# An antibody Fv against a bacterial ChaN domain protein

One methionine stands out in the binding site on this target, a bacterial haem-binding uptake Tiki superfamily ChaN domain-containing protein: every heavy-chain CDR of the starting antibody Fv touches it. The structures and binding effects described here are inferred by computation, not observed.

Target sequence: MHLITTPIPLSFVTENANCTNPDGKSLCKAVVDVDRKIMVIGGSMHVDEEEMLLDEESEQNNLWGVNLYPDQFGTSDFVEFDSMINLRPNLGNRSRSVENVETQKQILSIVSSLVHA

Starting Fv: VH: EVQLVESGGGLVQPGGSLRLSCAASGFSISKYLMHWVRQAPGKGLEWVGAIFLYYDFTNYADSVKGRFTISADTSKNTAYLQMNSLRAEDTAVYYCARSEPDSPSGYLDYWGQGTLVTVSS VL: DIQMTQSPSSLSASVGDRVTITCRASQVTSKNLAWYQQKPGKAPKLLIYAISLLHSGVPSRFSGSGSGTDFTLTISSLQPEDFATYYCQQEDGIEATFGQGTKVEIK

Here is the predicted structure of the unmutated complex.
Amino acid sequence: MHLITTPIPLSFVTENANCTNPDGKSLCKAVVDVDRKIMVIGGSMHVDEEEMLLDEESEQNNLWGVNLYPDQFGTSDFVEFDSMINLRPNLGNRSRSVENVETQKQILSIVSSLVHA
Amino acid sequence: EVQLVESGGGLVQPGGSLRLSCAASGFSISKYLMHWVRQAPGKGLEWVGAIFLYYDFTNYADSVKGRFTISADTSKNTAYLQMNSLRAEDTAVYYCARSEPDSPSGYLDYWGQGTLVTVSS
Amino acid sequence: DIQMTQSPSSLSASVGDRVTITCRASQVTSKNLAWYQQKPGKAPKLLIYAISLLHSGVPSRFSGSGSGTDFTLTISSLQPEDFATYYCQQEDGIEATFGQGTKVEIK
Repeated sequence: MHLITTPIPLSFVTENANCTNPDGKSLCKAVVDVDRKIMVIGGSMHVDEEEMLLDEESEQNNLWGVNLYPDQFGTSDFVEFDSMINLRPNLGNRSRSVENVETQKQILSIVSSLVHA
Repeated sequence: EVQLVESGGGLVQPGGSLRLSCAASGFSISKYLMHWVRQAPGKGLEWVGAIFLYYDFTNYADSVKGRFTISADTSKNTAYLQMNSLRAEDTAVYYCARSEPDSPSGYLDYWGQGTLVTVSS
Repeated sequence: DIQMTQSPSSLSASVGDRVTITCRASQVTSKNLAWYQQKPGKAPKLLIYAISLLHSGVPSRFSGSGSGTDFTLTISSLQPEDFATYYCQQEDGIEATFGQGTKVEIK
């Protein structure tokens, strides 16, 4: 697992794409802090990545789980909003997705700023 | 080895209360969704509710909302179903099951053997 | 709310038969459709998740398929241990919604 506070190359995301979905596509799990504009990548579970951010003094309400597909970089399929940690009834989010469009935009902006080709 | 063991079932009168336990081993319940699913005699499976303990999030089927409460004790690695204001239609075998926390998700990969609750006057 | 309807409700088959069970959702659903096997007096067991993926230890004679609202469980060559009731299930938020079940009986 890696705490990402400054931009990284796409090749680093590829090296940390340790998970495989049932379709055989490699993915890198990430948890994004939308306030601090940082993320943790490369964990086996989003809950473990979230715990690392909480230990680094992130606020839980700012933390959202995504899956990064390095082979889809530059497309709308690069970031998938799918994680159990997104079930946040106190924030009005009642699915594994990120239901608030403004929160989705914040996440996409942060990931775009932290990952370069 | 993942195991789930339910206990606490029995005979109870209508309007009564009962608390079921689901003792887990081989994994930490704090990182999984824990579900309760029931099956009335000769009937199909009916989801009752779930807890995601990591966020202390609970949700319930409409048929039990306001009467049943799901909780957990991480120190005992055990989930609970508190059943109040029991009715005859609550008679069922009650299973606990877990849900995978990450994609792909939405399926119940391990189940307990169930505990019978009979609500009868 | 999403409802799951299985067909048939029951069927009779012989060892070696190809068996097909269908499941229809009332709305277009997520891709997290699962199938369970339940034998009398036992808890359900996961067979298939994510429409078509076999759970660990499940024999390759089981397969799942489908998309949209229509899903199928197939047993390519029925074995004596496969006489059971089968349930489809999908997730809506955190809620698990089950079909009514299909009983597979010996002919």

Binder residues carry H: or L: for the heavy or light chain, each numbered sequentially. Target residues, such as that methionine, M84, have no prefix. Each candidate is compared with the parent sequence, the best design so far.

## Candidate 1: H:Y55→L + L:G93→V

H:Y55 in CDR-H2 rests on I85 and hydrogen-bonds to E50, R88 and the I85 backbone, while L:G93 in CDR-L3 grazes R94. If both substitutions are made, binding probably improves, and both are kept.

Leucine gives up the hydrogen bonds but touches I85 and L87, and valine also reaches L87. Covering this nonpolar patch may repay the loss. Elsewhere, L:K31 gains a salt bridge to D23.

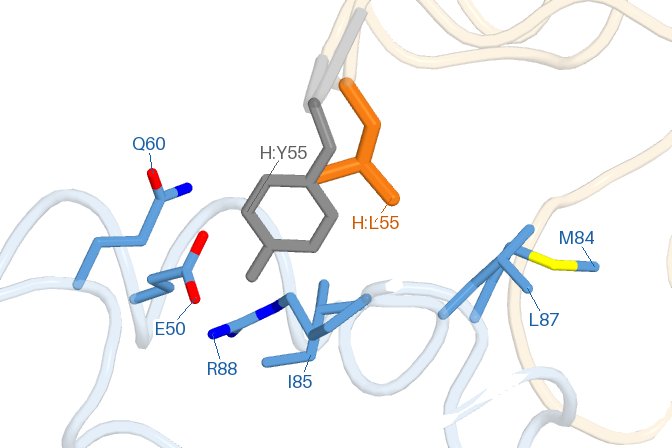
H:Y55→L near E50, I85, L87 and R88, with the old side chain gray, the new one orange and target residues blue. Throughout, dashed lines are the polar contacts of just the one model drawn; a bond that most other predictions lack is treated as absent in the text.

## Candidate 2: H:P101→Y + H:D102→M + L:K31→E + L:A50→W

In CDR-H3, H:P101 lies against M45 and M84, and H:D102 pairs with K29 and hydrogen-bonds to H46. L:K31 pairs with D23, and L:A50 touches P22. The model reports severely impaired binding, so the parent sequence stays.

No reliable pose emerges. Removing two salt bridges is a plausible cause, but no single substitution can be blamed.

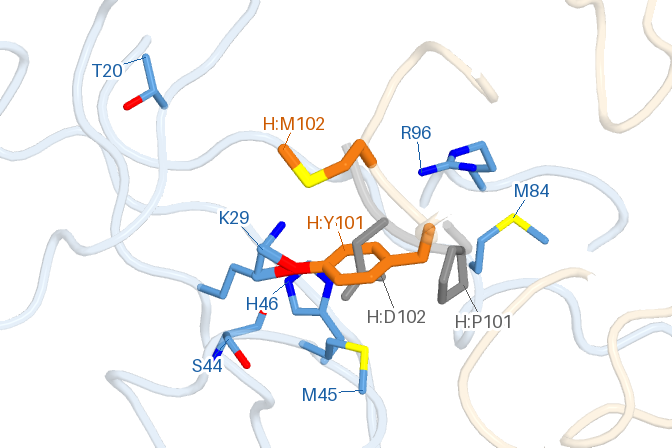
H:P101→Y + H:D102→M near K29, M45, H46 and M84.

## Candidate 3: H:L33→I + H:P101→Y + H:D102→L + H:S105→G

The same CDR-H3 pair changes alongside H:L33, which touches M84, and H:S105, which hydrogen-bonds to R96. Introducing these substitutions sharply decreases predicted affinity, and they are dropped.

The new contacts are uncertain, though leucine and glycine cannot make the polar side-chain bonds they replace.

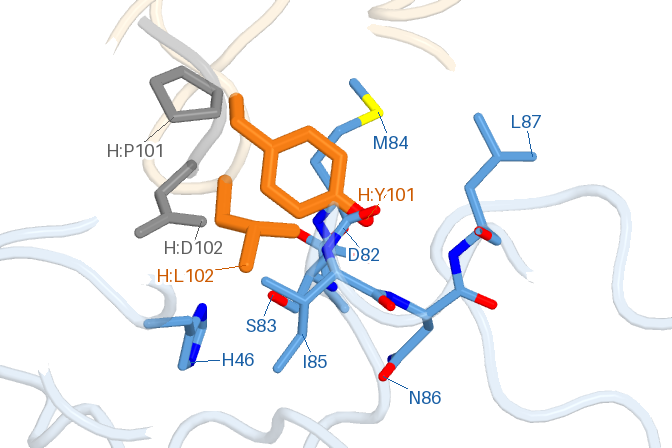
H:P101→Y + H:D102→L, laid onto the earlier design's pose, near H46, D82 and M84.

## Candidate 4: H:P101→M + L:E91→W

H:P101 contacts M45 and M84, while L:E91 in CDR-L3 only skims M84. Evaluated computationally, the pair hurts binding badly and is discarded.

The complex cannot be modelled with confidence. Proline's ring may shape CDR-H3, or tryptophan may crowd the interface.

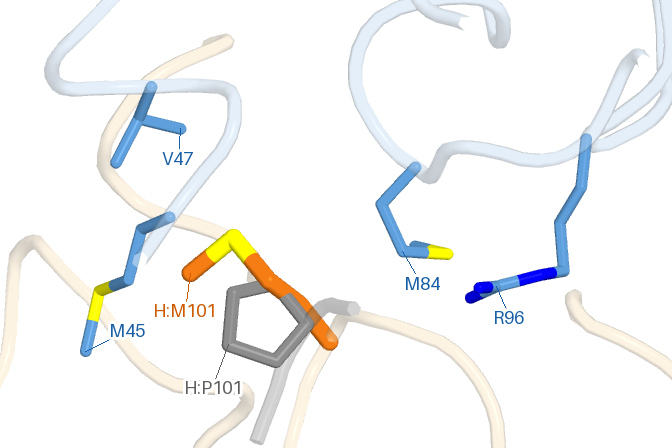
H:P101→M among M45, V47, M84 and R96.

## Candidate 5: H:Y54→L + L:S52→T

H:Y54 in CDR-H2 covers V47 and hydrogen-bonds to E50, and L:S52 brushes P22. In summary, the prediction is a setback, and neither substitution is kept.

Leucine still touches V47 and E50, and its backbone bonds to Q60, while threonine makes no steady contact. The lost hydrogen bond to E50 may contribute to the decline.

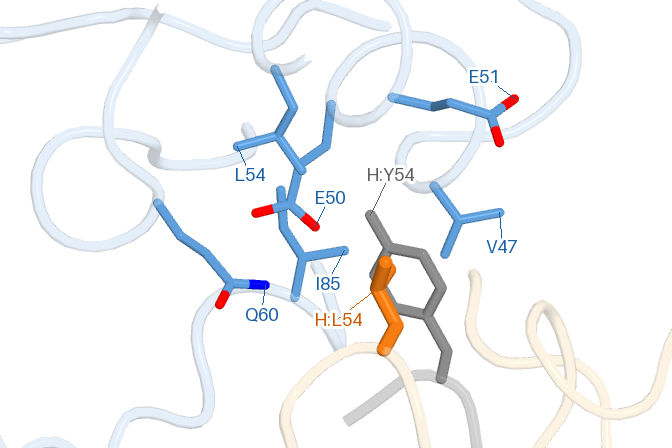
H:Y54→L beside V47, E50 and Q60.

## Candidate 6: H:Y54→R + H:D102→S + L:N32→D + L:V93→I

H:Y54 bonds to E50, H:D102 engages K29 and H46, L:V93 touches L87, and L:N32 has no steady partner. These substitutions leave the predicted hold far looser, and the parent sequence stands.

Without a dependable pose, the lost charge at H:D102 is only one suspect.

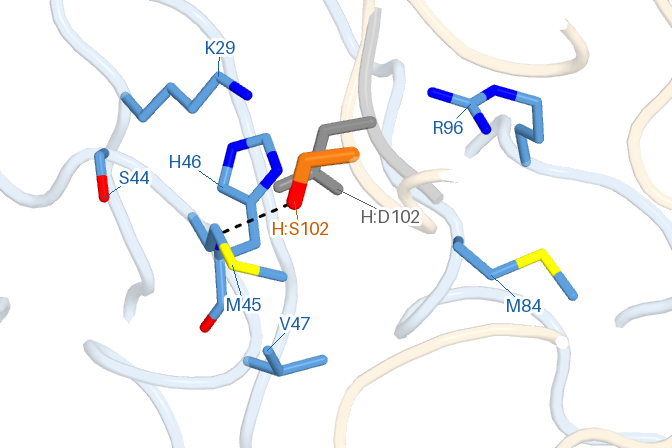
H:D102→S near K29, H46 and R96.

## Candidate 7: H:F52→L + H:Y54→E + H:S103→F + L:N32→Y

H:F52 rests on M84, H:Y54 bonds to E50, H:S103 bonds to D82, and L:N32 lacks a lasting contact. If all four change, binding is probably compromised, so none is retained.

Leucine keeps the M84 contact, and both new aromatic rings reach P22. Glutamate, however, sits near E50 and E51, where repulsion may outweigh the added packing.

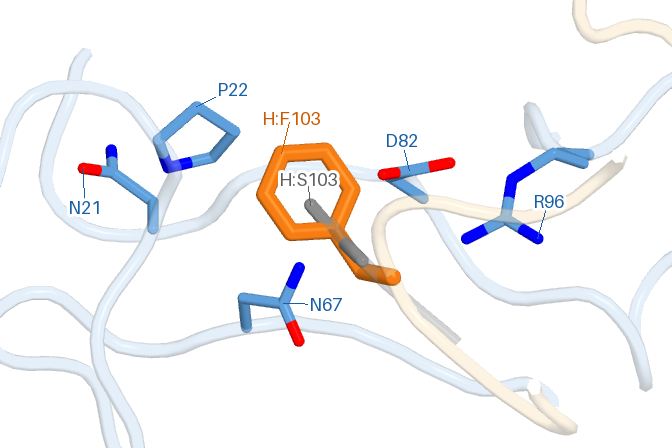
H:S103→F beside N21, P22 and D82.

## Candidate 8: H:S30→R + L:L53→N

H:S30 in CDR-H1 has no stable target contact, and L:L53 in CDR-L2 leans on P22. The model indicates improved binding, and both substitutions carry forward.

Arginine forms a salt bridge with E51, whereas asparagine only grazes P22. The new charge pair is the likelier cause, although it is not tested alone.

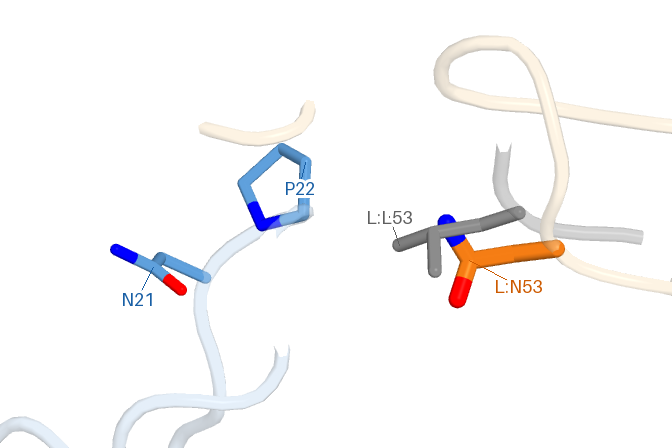
L:L53→N beside N21 and P22.

## Candidate 9: H:Y32→N + H:P101→R + H:D102→G + L:I94→V

H:Y32 brushes M45, H:P101 and L:I94 touch M84, and H:D102 bonds to K29 and H46. Introducing this set greatly lowers computed affinity, and it is dropped.

No trustworthy pose explains the result. Losing proline while adding glycine could make CDR-H3 too flexible.

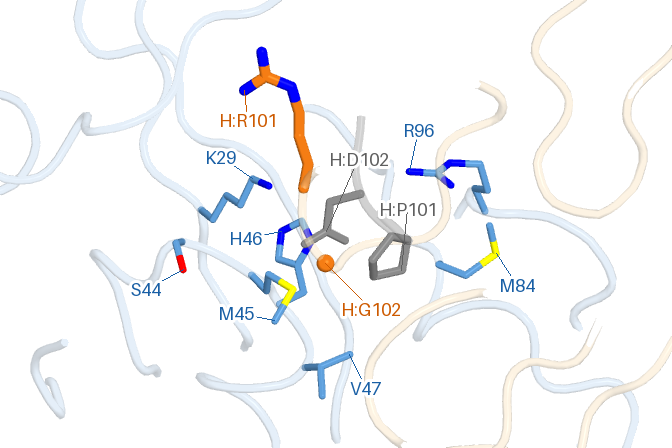
H:P101→R + H:D102→G, laid onto the earlier design's pose, near K29, M45, H46 and M84.

## Candidate 10: H:D102→H

The aspartate that engages K29 and H46 now changes alone. Evaluated in the model, the substitution hurts binding severely, so aspartate stays.

Histidine lies against K29 and M45 without the salt bridge or the bonds to H46. The site appears to favor a carboxylate, consistent with the poor predictions for candidates carrying methionine, leucine, serine or glycine here.

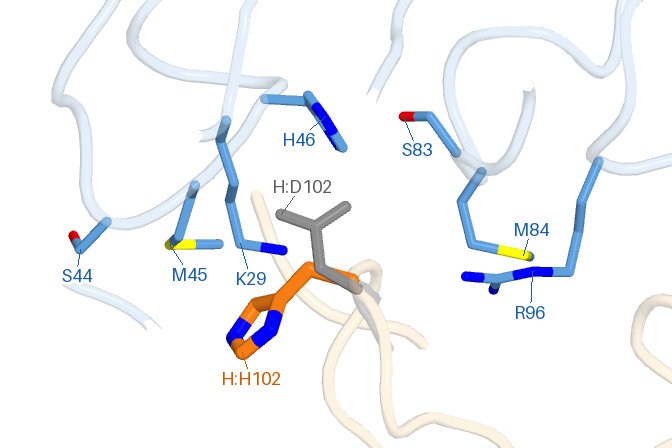
H:D102→H among K29, M45, H46 and R96.

## Candidate 11: H:L53→A

H:L53 in CDR-H2 makes no steady contact with the target. The prediction for alanine amounts to an improvement, and it joins the parent sequence.

Alanine has no steady partner either, and H:D102 loses its H46 contacts in this model. The contacts do not explain the gain.

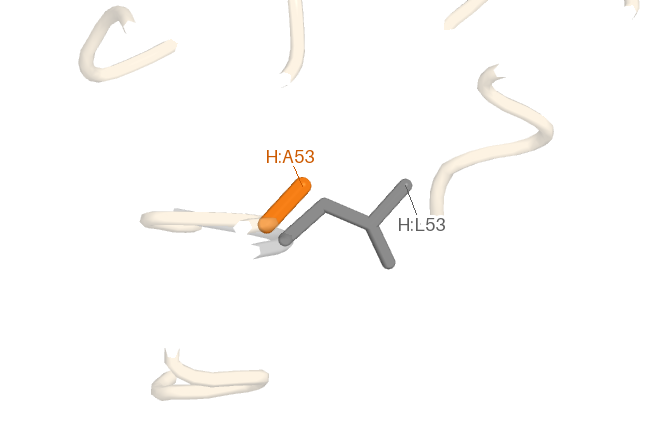
H:L53→A, with no target residue close enough to draw.

## Candidate 12: H:Y54→W + H:F57→L + H:P104→K + L:A96→T

H:Y54 covers V47, E50 and E51, H:F57 touches L87 and P89, H:P104 skims T20 and P22, and L:A96 has no regular partner. The substitutions leave the predicted hold tighter, and all are kept.

Tryptophan and leucine preserve their predecessors' contacts, including the E50 hydrogen bond, and threonine adds none. Lysine bonds to N21 and forms salt bridges with E80 and D82, a plausible source of the gain, though its effect is not isolated.

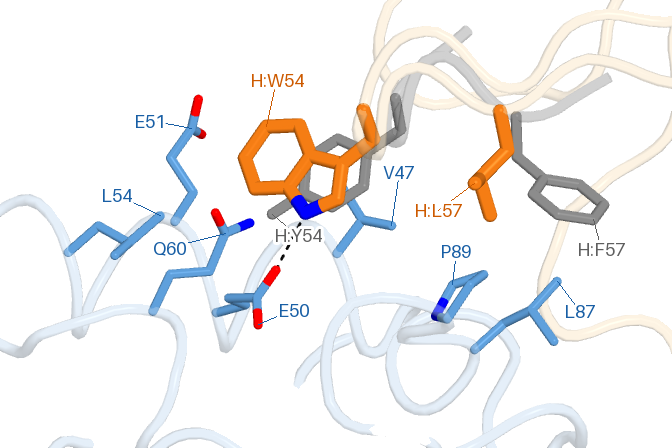
H:Y54→W + H:F57→L near V47, E50, L87 and P89.

## Candidate 13: H:R30→E + H:L57→Y + H:P101→Y + L:N53→S

H:R30 pairs with E51, H:L57 touches L87 and P89, and L:N53 meets P22. H:P101 contacts M45, M84 and, through its backbone, R96. If these substitutions are made, binding is probably much compromised, so the parent sequence remains.

Glutamate loses E51, and serine scarcely reaches P22. H:Y57 keeps its neighbours, while H:Y101 adds packing but lacks the R96 bond. Lost polar contacts, including that between H:K104 and D82, may be responsible.

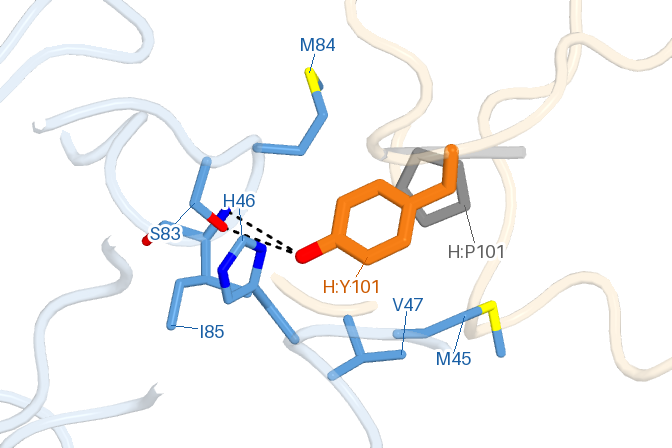
H:P101→Y among M45, H46, V47 and M84.

## Candidate 14: H:F52→M

H:F52 in CDR-H2 lies against both V47 and M84. The model returns impaired binding, and phenylalanine stays.

Methionine merely brushes V47, suggesting that a broad, rigid ring fills this space better than a flexible chain.

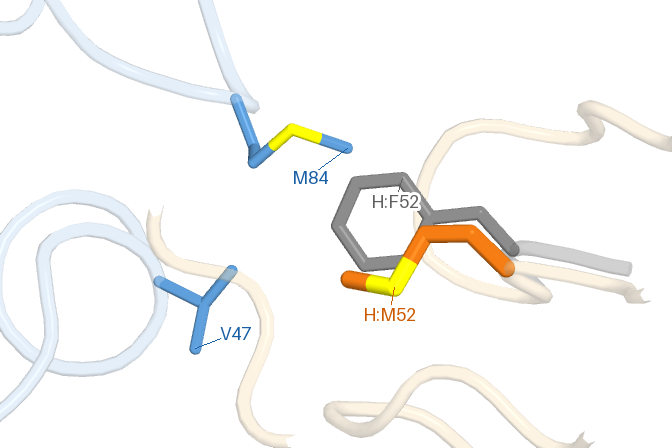
H:F52→M beside V47 and M84.

## What the target wants

Candidate 12 is the best design, with predicted binding far better than at the start. It carries H:S30→R + H:L53→A + H:Y54→W + H:Y55→L + H:F57→L + H:P104→K + L:L53→N + L:G93→V + L:A96→T.

Final Fv: VH: EVQLVESGGGLVQPGGSLRLSCAASGFSIRKYLMHWVRQAPGKGLEWVGAIFAWLDLTNYADSVKGRFTISADTSKNTAYLQMNSLRAEDTAVYYCARSEPDSKSGYLDYWGQGTLVTVSS VL: DIQMTQSPSSLSASVGDRVTITCRASQVTSKNLAWYQQKPGKAPKLLIYAISNLHSGVPSRFSGSGSGTDFTLTISSLQPEDFATYYCQQEDVIETTFGQGTKVEIK

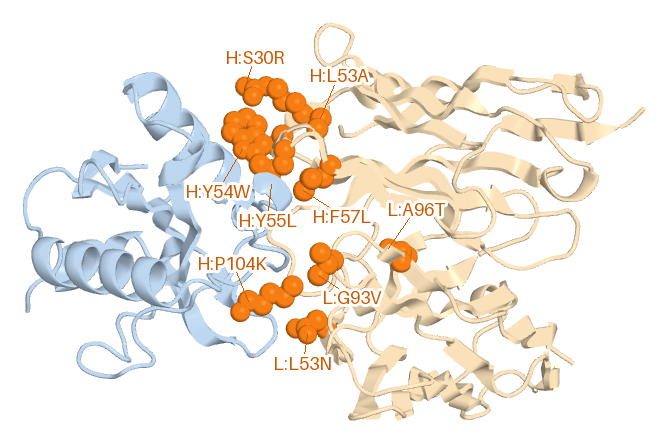
The final complex, with the target pale blue, the binder pale orange and side chains that differ from the start as orange spheres.

The predictions favor a nonpolar centre, with H:L33, H:F52, H:P101 and L:I94 around M84, and aliphatic H:L55, H:L57 and L:V93 over L87. Beside V47 and E50, they favor an aromatic hydrogen-bond donor such as H:W54.

Around this centre they favor complementary charges: H:R30 and H:K31 toward the D48 and E51 patch, H:K104 toward E80 and D82, and H:D102 toward K29.

They argue most directly against replacing H:D102 or the ring of H:F52. Placing acids near E50 and E51, or replacing H:P101, also looks unfavorable, although that evidence comes only from combined substitutions.